# Nanobody variants against an MmcQ/YjbR family DNA-binding protein

The target is an MmcQ/YjbR family DNA-binding protein.

Target sequence: MPLNSDDARRIALALPGAFEKLAWGLPTFRVEGGKVFASLDDSDTVLGVKCPQEDRAELIAAEPEKFFLREGHDDRYPWLRVRLGALDDEQELAAILADSWRQAAPKRLVAEHPETGSM

Starting nanobody, the binder (numbered sequentially, like the target): QVQLAESGGGLVQPGGSLRLSCSASGGTSYFLSMGWYRQAPGKQRELVASIITTSSGRTNYADSVKGRFTISRDNVEKRVYLEMNNLKPEDTAVYYCNAKRLGVSYWGQGTQVTVSS

Computed backbone of the complex, before any changes:
Amino acid sequence: MPLNSDDARRIALALPGAFEKLAWGLPTFRVEGGKVFASLDDSDTVLGVKCPQEDRAELIAAEPEKFFLREGHDDRYPWLRVRLGALDDEQELAAILADSWRQAAPKRLVAEHPETGSM
Amino acid sequence: QVQLAESGGGLVQPGGSLRLSCSASGGTSYFLSMGWYRQAPGKQRELVASIITTSSGRTNYADSVKGRFTISRDNVEKRVYLEMNNLKPEDTAVYYCNAKRLGVSYWGQGTQVTVSS
């Protein structure tokens, strides 16, 4: 079964300190004391996550069916677009969300949950 | 935490072969890619070979090693291999295993490869 936005929401909200908030009418996922770590687009099929710009270029080149950026929007921000239906399995989605959460969460919270982003 | 361990380095004559192995331990070992970098004295670390460790399995090689080196992965597995054939003195370097998740890289301690008479 292809992964969908319900899968992404469930996994994102299971991360420590995570909560959902609308921005511009669209879902964002945030961490208490931290920043936005994920978003869903208006089609409900594309997940946005934090990703360093150098890393995203490599990922997009290797797997363009899964990963892209929105030119003109993402160029200067460390953000990556992920096509949920193209992901291999729930483990891949969970790893992507946990890695984004690690980038957005306060350092003390990351240290309290070493298994979430590096295990 | 995630730890990467390289093995298989050593001293070999020109034209010889070596097989490097890298294993991951600790934590979840889900990675988006794995690969090998090398660094000779006084030079920058450079990519040697990489493999996407999700479904695509796409490989990349530095031009200097194409046709001589092969990266592969163990499907059961938290291992990648680098088969190095027809080794040349310019392949002498410390070889580092690398594994990547989104926004973070993990590195091994390195294994020395020396190609000399």
């Amino acid at each position: 079964m292809p992964l969908n936005s319900d899968d992404a929401r469930r996994i994102a909200l299971a991360l420590p300190g995570a909560f959902e908030k609308l921005a511009w009418g669209l879902p964002t996922f945030r961490v208490e004391g931290g920043k936005v770590f994920a978003s869903l687009d208006d089609s409900d099929t594309v997940l946005g996550v934090k990703c360093p710009q150098e890393d995203r270029a490599e990922l997009i080149a290797a797997e363009p069916e899964k990963f892209f950026l929105r030119e003109g929007h993402d160029d200067r921000y460390p953000w990556l677009r992920v096509r949920l239906g193209a992901l291999d399995d729930e483990q891949e989605l969970a790893a992507i969300l946990a890695d984004s959460w690690r980038q957005a969460a306060p350092k003390r919270l990351v240290a309290e949950h070493p298994e979430t982003g590096s295990m | 935490q995630v730890q990467l361990a390289e093995s298989g380095g050593g001293l070999v004559q020109p034209g010889g072969s070596l097989r490097l192995s890298c294993s991951a331990s600790g934590g979840t070992s889900y990675f988006l890619s794995m690969g090998w970098y090398r660094q000779a004295p006084g030079k920058q670390r450079e990519l040697v070979a990489s493999i996407i460790t999700t479904s695509s399995g796409r490989t990349n090689y530095a031009d200097s090693v194409k046709g001589r080196f092969t990266i592969s992965r163990d499907n059961v597995e938290k291992r990648v291999y680098l088969e190095m054939n027809n080794l040349k003195p310019e392949d002498t370097a410390v070889y580092y295993c690398n594994a990547k998740r989104l926004g973070v890289s993990y590195w091994g301690q390195g294994t020395q490869v020396t190609v000399s008479s």

Every structure here, and every gain, loss or tie in binding, comes from computation rather than measurement.

## Variant 1

Problem: In CDR2, binder Arg58 hydrogen-bonds to the backbone of target Ala61 and rests against Ala62. What does p.Arg58Met do?

Solution: Predicted binding is greatly reduced, and the starting design remains the incumbent. No reliable binding arrangement emerges. Methionine's side chain cannot donate a hydrogen bond, which may explain the loss.

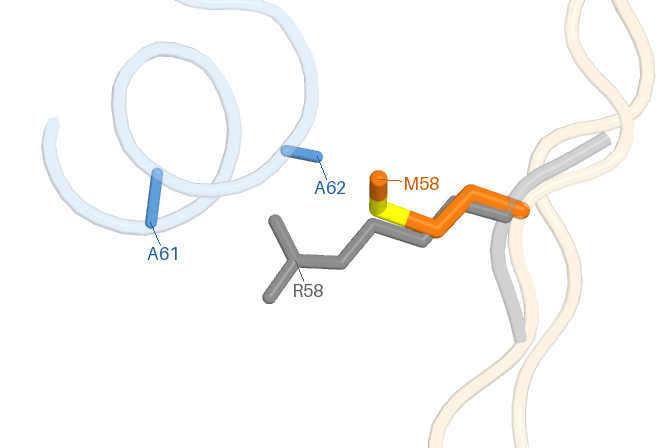
p.Arg58Met overlaid on the earlier pose near target Ala61 and Ala62, with the old side chain gray, the new one orange and target residues blue. Throughout, dashed lines are the polar contacts of just the one model drawn; the description keeps to bonds found in a majority of the models.

## Variant 2

Problem: Binder Tyr30 (CDR1) lies against target Gln91, Glu92 and Ala95. Binder Thr54 (CDR2) hydrogen-bonds to Glu63 and Lys66, while Arg101 (CDR3) salt-bridges to Asp99 and hydrogen-bonds to Ala95's backbone. How does p.Tyr30Phe/p.Thr54Val/p.Arg101Asp fare?

Solution: Predicted affinity falls sharply, and the complex cannot be modelled confidently. Two hydroxyls disappear and an acid may face target Asp99, but these effects cannot be separated.

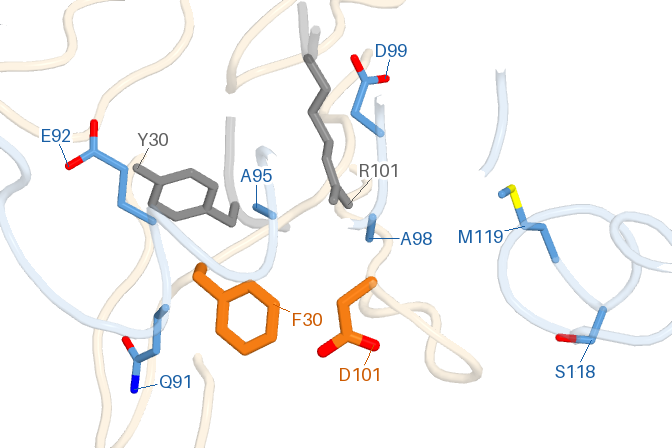
p.Tyr30Phe and p.Arg101Asp with target Gln91, Glu92, Ala95 and Asp99.

## Variant 3

Problem: Binder Ser33 (CDR1) has no consistent contact, Ser56 (CDR2) grazes target Glu63, and Arg58 bonds to target Ala61. What follows from p.Ser33Gly/p.Ser56Lys/p.Arg58Met?

Solution: The combination is expected to hurt badly, and its placement is uncertain. Methionine 58 does the same alone, so little is learned about the other changes.

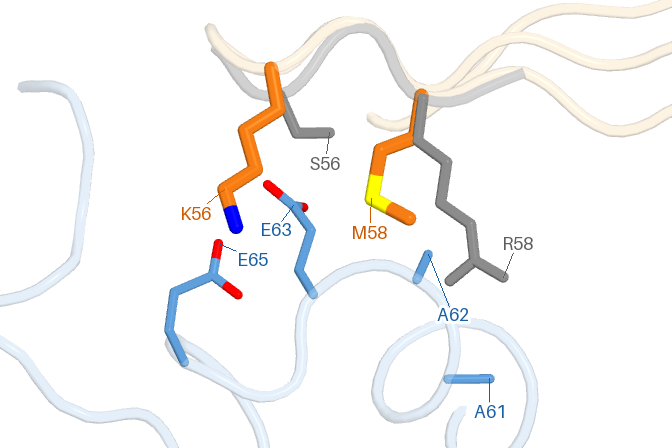
p.Ser56Lys and p.Arg58Met overlaid on the earlier pose near target Ala61, Ala62, Glu63 and Glu65.

## Variant 4

Problem: Binder Thr54 bonds to target Glu63 and Lys66, and binder Arg101 to Ala95 and Asp99. What is the effect of p.Thr54Ser/p.Arg101Met?

Solution: Predicted binding is improved, making this the incumbent. Ser54 keeps the Glu63 bond, and Met101 packs against Ala95 and Asp99. Elsewhere, binder Leu32 reaches target Phe67, and binder Arg58 salt-bridges to Glu65. Nonpolar packing seems sufficient at 101, though neither change can be credited alone.

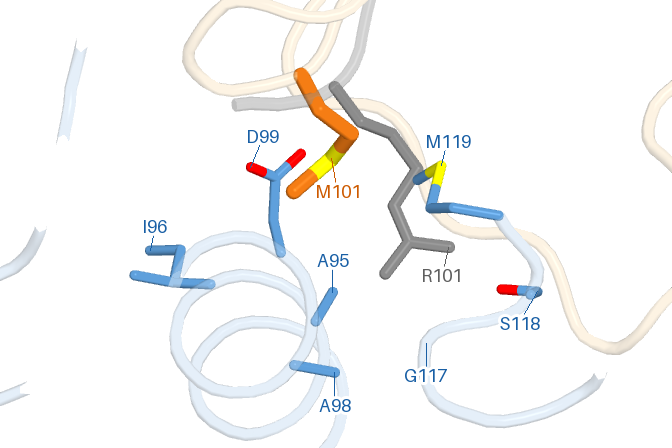
p.Arg101Met with target Ala95, Ile96, Asp99 and Met119.

## Variant 5

Problem: Binder Tyr30 covers the helical target residues Gln91, Glu92 and Ala95. What does removing its hydroxyl with p.Tyr30Phe do?

Solution: Predicted affinity falls. Phenylalanine retains Glu92 and Ala95 but loses Gln91, suggesting that tyrosine's polar tip helps it span this patch.

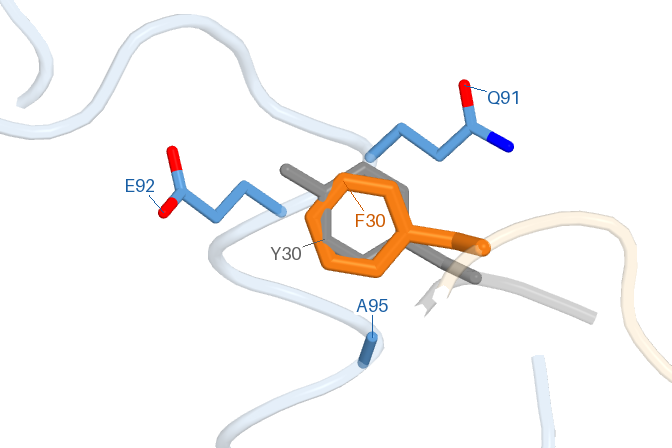
p.Tyr30Phe beside target Gln91, Glu92 and Ala95.

## Variant 6

Problem: Binder Phe31, in CDR1, makes no lasting contact with the target. How does p.Phe31Asn compare with the incumbent?

Solution: It is predicted to diminish binding severely, leaving no dependable model of the complex. Target contacts do not explain this; the ring may support the binder's own loop.

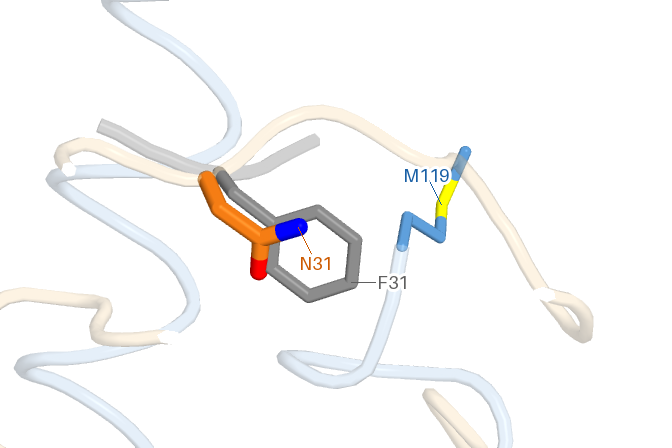
p.Phe31Asn with target Met119.

## Variant 7

Problem: Binder Tyr30 sits on target Gln91, Glu92 and Ala95, while Tyr106 (CDR3) brushes Ser118 and Met119. What comes of p.Tyr30Lys/p.Tyr106Trp?

Solution: Predicted binding is strongly reduced. Lys30 salt-bridges to target Asp89 but leaves Ala95, and Trp106 packs against Ser118 and Met119. Binder Ser29 and Ser54 also gain hydrogen bonds. The lost ring at 30 may outweigh these additions, though tryptophan could share the blame.

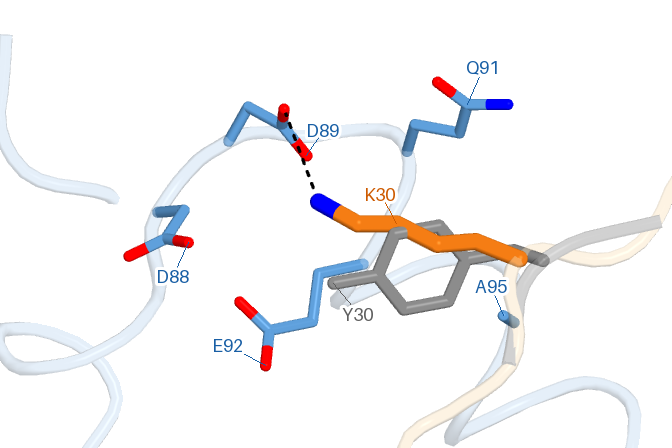
p.Tyr30Lys near target Asp89, Gln91, Glu92 and Ala95.

## Variant 8

Problem: Binder Gly103, in CDR3, only skims target Pro52, Asp55 and Asp99. What happens with p.Gly103Ser?

Solution: This change is predicted to boost binding and joins the incumbent. Serine nestles against target Pro52 and Gln103 and hydrogen-bonds to Asp99 through both backbone and side chain. Binder Val2 and Tyr106 gain bonds to the backbone of target Met119. A small hydroxyl donor probably suits the carboxylate without crowding it.

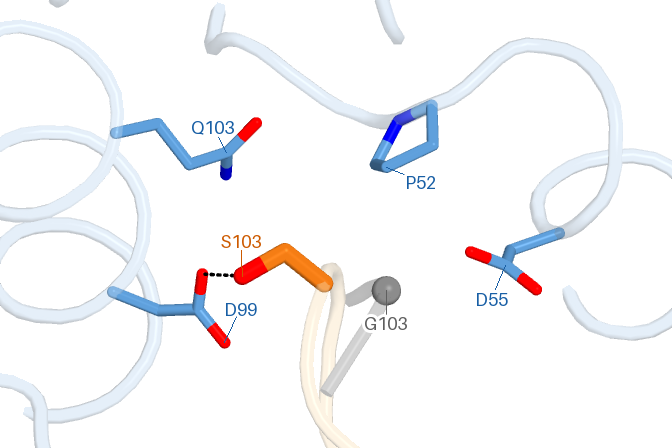
p.Gly103Ser among target Pro52, Asp55, Asp99 and Gln103.

## Variant 9

Problem: Binder Ser55 (CDR2) hydrogen-bonds to target Asp88. In CDR3, Lys100 salt-bridges to target Glu58, and Leu102 contacts Val49, Cys51, Ile96 and Asp99. How does p.Ser55Asn/p.Lys100Tyr/p.Leu102Ser perform?

Solution: Predicted affinity drops steeply, with no trustworthy pose. Removing both a positive charge and a hydrophobic anchor is a plausible cause, but no change is isolated.

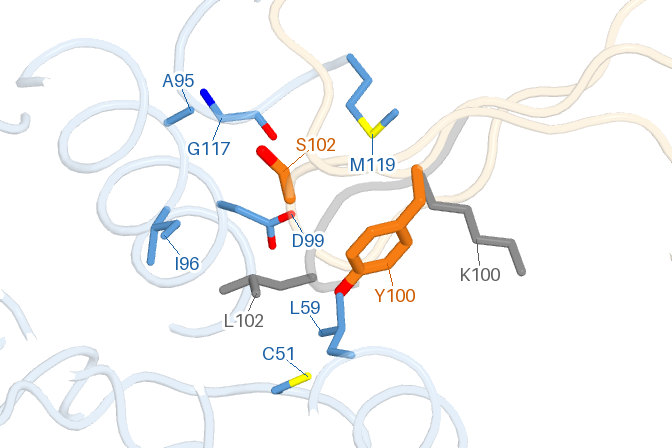
p.Leu102Ser and p.Lys100Tyr overlaid on the earlier pose near target Cys51, Leu59, Ile96 and Asp99.

## Variant 10

Problem: Binder Ser33 lacks a steady partner, while Met101 touches target Ala95, Ile96, Asp99 and Met119. What does p.Ser33Leu/p.Met101Leu do?

Solution: Predicted binding is essentially unchanged, so the incumbent stays. Leu33 reaches target Glu58 and Leu59, whereas Leu101 keeps only Ala95 and Asp99. The binder's framework Tyr37 gains a hydrogen bond to Glu58, and Val2 loses its bond to Met119. Gains and losses may cancel.

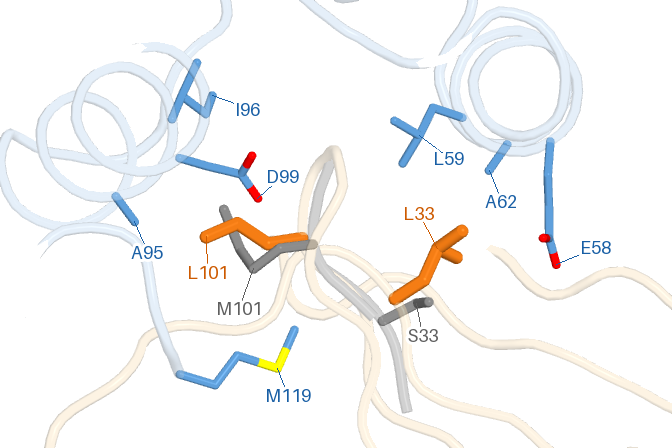
p.Met101Leu and p.Ser33Leu with target Glu58, Leu59, Ala95 and Asp99.

## Variant 11

Problem: Binder Thr28 (CDR1) lightly touches target Ser118 and Met119, and Leu102 sits among Val49, Cys51, Ile96 and Asp99. What results from p.Thr28Asn/p.Leu102Trp?

Solution: The pair is expected to hurt considerably. Asn28 rests on target Met119, and Trp102 extends to Leu59, Phe67 and Leu80. Meanwhile, binder Leu32 loses Leu59 and Val2 loses Met119. Tryptophan may overfill the pocket and displace its neighbor, although Asn28 could contribute.

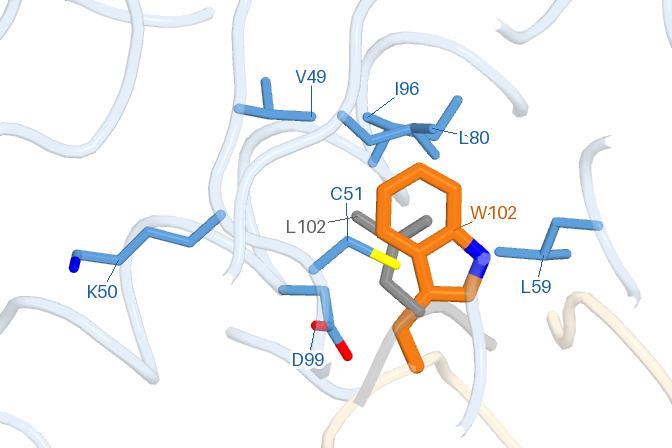
p.Leu102Trp among target Val49, Cys51, Leu59, Leu80 and Ile96.

## Variant 12

Problem: Binder Ser54 hydrogen-bonds to target Glu63, and Ser55 to Asp88. What is the effect of p.Ser54Gly/p.Ser55Asp?

Solution: Predicted affinity holds about level, and the incumbent is kept. Gly54 makes only glancing contact. Asp55 retains the backbone bond to target Asp88, despite bringing like charges together. These two hydroxyls appear dispensable here.

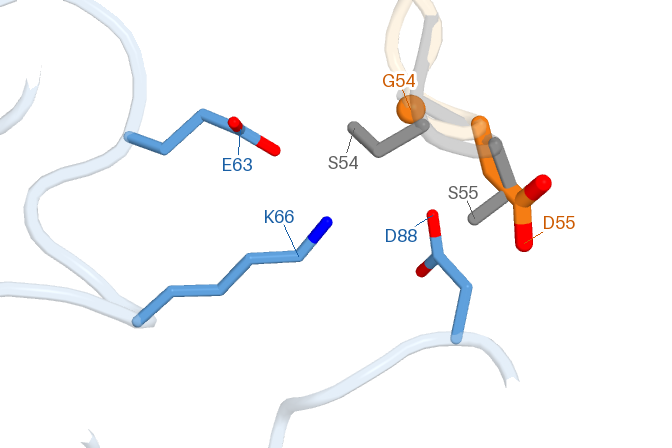
p.Ser54Gly and p.Ser55Asp near target Glu63, Lys66 and Asp88.

## Variant 13

Problem: Binder Ile52, in CDR2, leans on target Glu63. What does shortening it with p.Ile52Ala do?

Solution: Predicted binding is about the same, and the change is not adopted. Alanine still touches Glu63. Binder Ser56 and Tyr37 gain hydrogen bonds to target Glu63 and Glu58 respectively, perhaps compensating for the lost bulk.

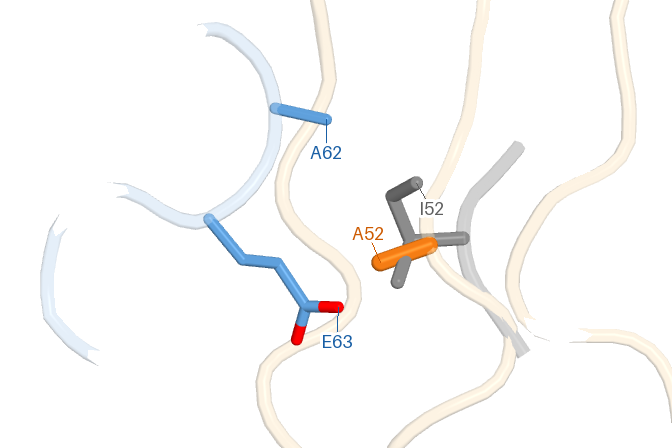
p.Ile52Ala beside target Ala62 and Glu63.

## Variant 14

Problem: Binder Gly27 (CDR1) grazes target Glu115 and Met119, while Ser103 bonds to Asp99 beside Pro52 and Gln103. How does p.Gly27Phe/p.Ser103Asn fare?

Solution: It is predicted to diminish binding greatly. Phe27 packs against target Glu115. Asn103 keeps Pro52 and Gln103 but no longer bonds to Asp99, and binder Lys100 loses its salt bridge to Glu58. Asparagine may fit poorly, or the new ring may distort CDR1.

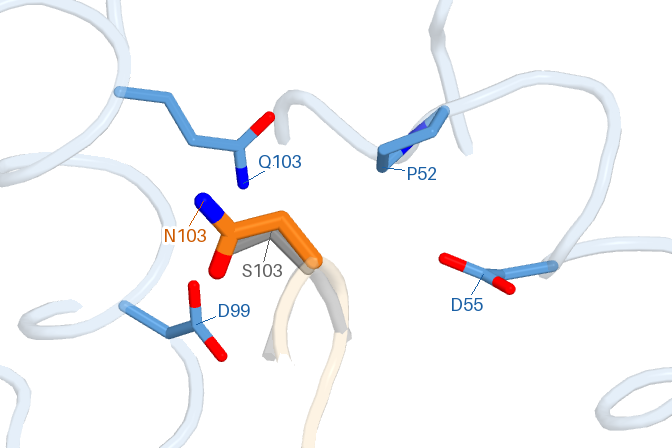
p.Ser103Asn with target Pro52, Asp55, Asp99 and Gln103.

## Variant 15

Problem: Binder Ser33 has no regular contact, Met101 lies on target Ala95, Ile96, Asp99 and Met119, and Val104 (CDR3) touches Met119. What follows from p.Ser33Leu/p.Met101Leu/p.Val104Leu?

Solution: Predicted affinity rises, and all three changes enter the incumbent. Leu33 meets target Glu58, which also bonds to binder Tyr37, and Leu101 keeps Ala95 and Asp99. Leu104 packs against target Asp99 and Arg102, with a backbone bond to Asp99, while several Met119 contacts disappear.

The first two changes are neutral together in variant 10, so p.Val104Leu makes the difference in this background. Its longer side chain probably reaches the target helix better.

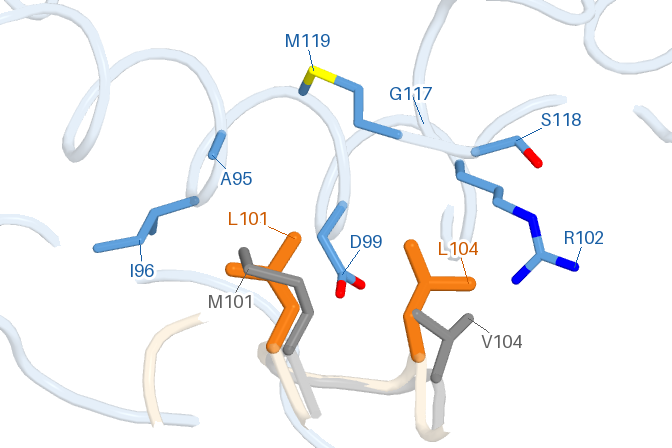
p.Met101Leu and p.Val104Leu with target Ala95, Asp99, Arg102 and Met119.

## Variant 16

Problem: Binder Ser103 touches target Pro52 and Gln103 and hydrogen-bonds to Asp99. What does p.Ser103Phe do?

Solution: Predicted binding is reduced. The ring adds contact with target Lys50 and Cys51, but only the backbone bond to Asp99 survives. Binder Leu102 stops packing against Asp99, and Leu104 leaves target Arg102. The extra surface seemingly cannot repay the lost hydroxyl and disturbed neighbors.

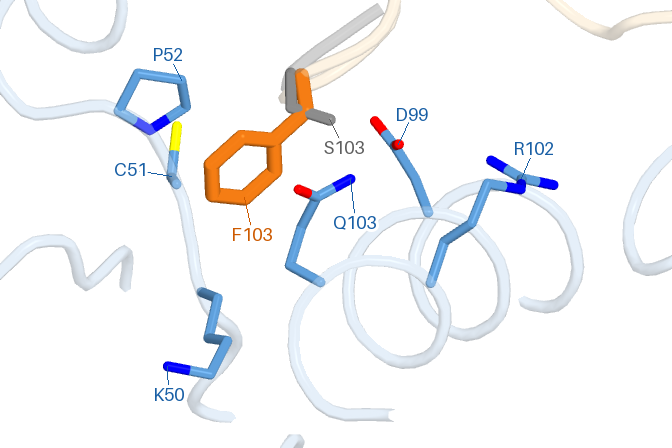
p.Ser103Phe among target Lys50, Cys51, Pro52, Asp99 and Gln103.

## Variant 17

Problem: Binder Leu32 (CDR1) contacts target Leu59, Phe67, Glu92 and Ile96, while Ser55 bonds to Asp88 and Ser103 to Asp99. How does p.Leu32Phe/p.Ser55Ala/p.Ser103Ala compare?

Solution: Predicted affinity falls a long way. Phe32 keeps the same partners, Ala55 lets go of Asp88, and Ala103 lacks the side-chain bond to Asp99. Binder Leu104 also loses its packing, though Lys100 gains a salt bridge to target Asp55. The missing hydrogen bonds may matter, but so may phenylalanine's bulk.

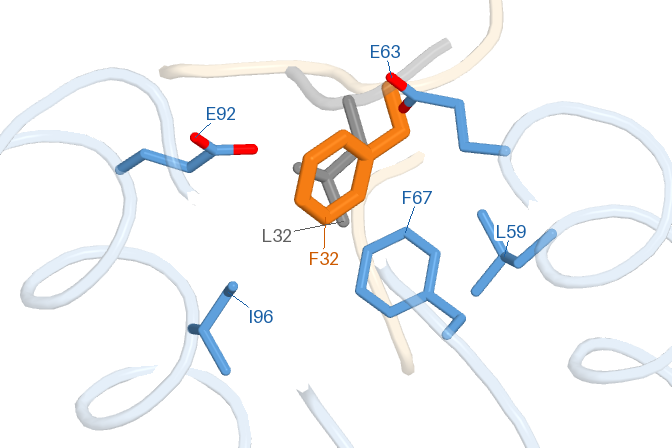
p.Leu32Phe with target Leu59, Phe67, Glu92 and Ile96.

## Variant 18

Problem: Binder Tyr30 covers target Gln91, Glu92 and Ala95, Leu32 occupies the patch around Leu59 and Phe67, and Ser103 bonds to Asp99. What comes of p.Tyr30Trp/p.Leu32His/p.Ser103Gly?

Solution: The trio is expected to hurt substantially, and no convincing complex forms in the model. Reverting 103 undoes an earlier gain, and polar histidine may suit the hydrophobic patch poorly. The individual contributions remain unknown.

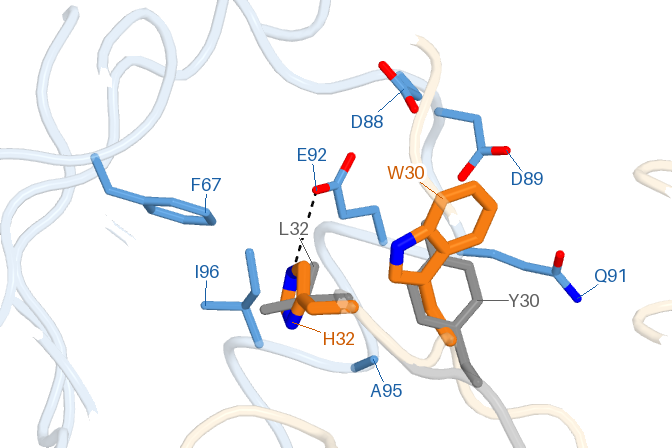
p.Leu32His and p.Tyr30Trp near target Phe67, Gln91, Glu92, Ala95 and Ile96.

## The resulting design

The best design is variant 15, carrying p.Ser33Leu/p.Thr54Ser/p.Arg101Leu/p.Gly103Ser/p.Val104Leu relative to the start. Its predicted binding is greatly improved, and its interface is modelled with confidence.

Final sequence: QVQLAESGGGLVQPGGSLRLSCSASGGTSYFLLMGWYRQAPGKQRELVASIITSSSGRTNYADSVKGRFTISRDNVEKRVYLEMNNLKPEDTAVYYCNAKLLSLSYWGQGTQVTVSS

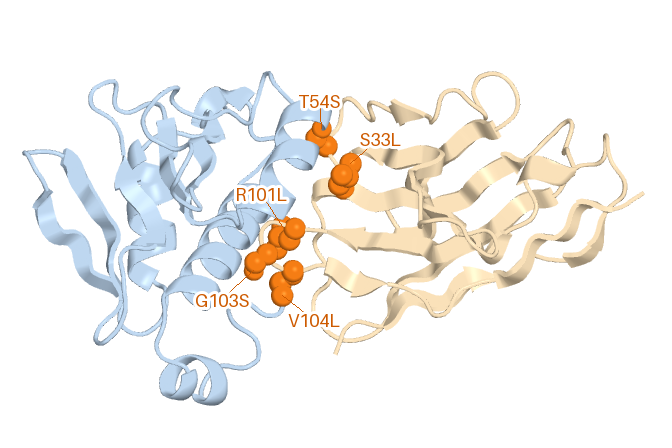
The final complex, with the target pale blue, the binder pale orange and side chains that differ from the start as orange spheres.

## What the predictions favor

The interface centers on target Asp99, which accepts backbone hydrogen bonds from binder residues 102 to 104. Around it, the predictions favor serine at binder position 103, leucine at 104, and methionine or leucine at 101. Binder Leu102 and Leu32 cover the hydrophobic surface formed by target Val49, Cys51, Leu59, Phe67 and Ile96. Leucine looks the right size for both, although their replacements come only in combination with other changes.

Single changes support keeping binder Tyr30, Phe31 and Arg58, the last of which finally bonds to the backbone of target Ala62. Binder Lys100, Tyr37 and Leu33 gather around target Glu58. Binder positions 52, 54 and 55 appear more tolerant, though the backbone bond from 55 to target Asp88 may be worth preserving.

The predictions argue against bulk at binder position 103 and, less certainly, against an acid at 101 or a much larger or smaller residue at 102. Extra contacts alone are a poor guide, especially when they cost a hydrogen bond to target Asp99 or displace a well-seated neighbor.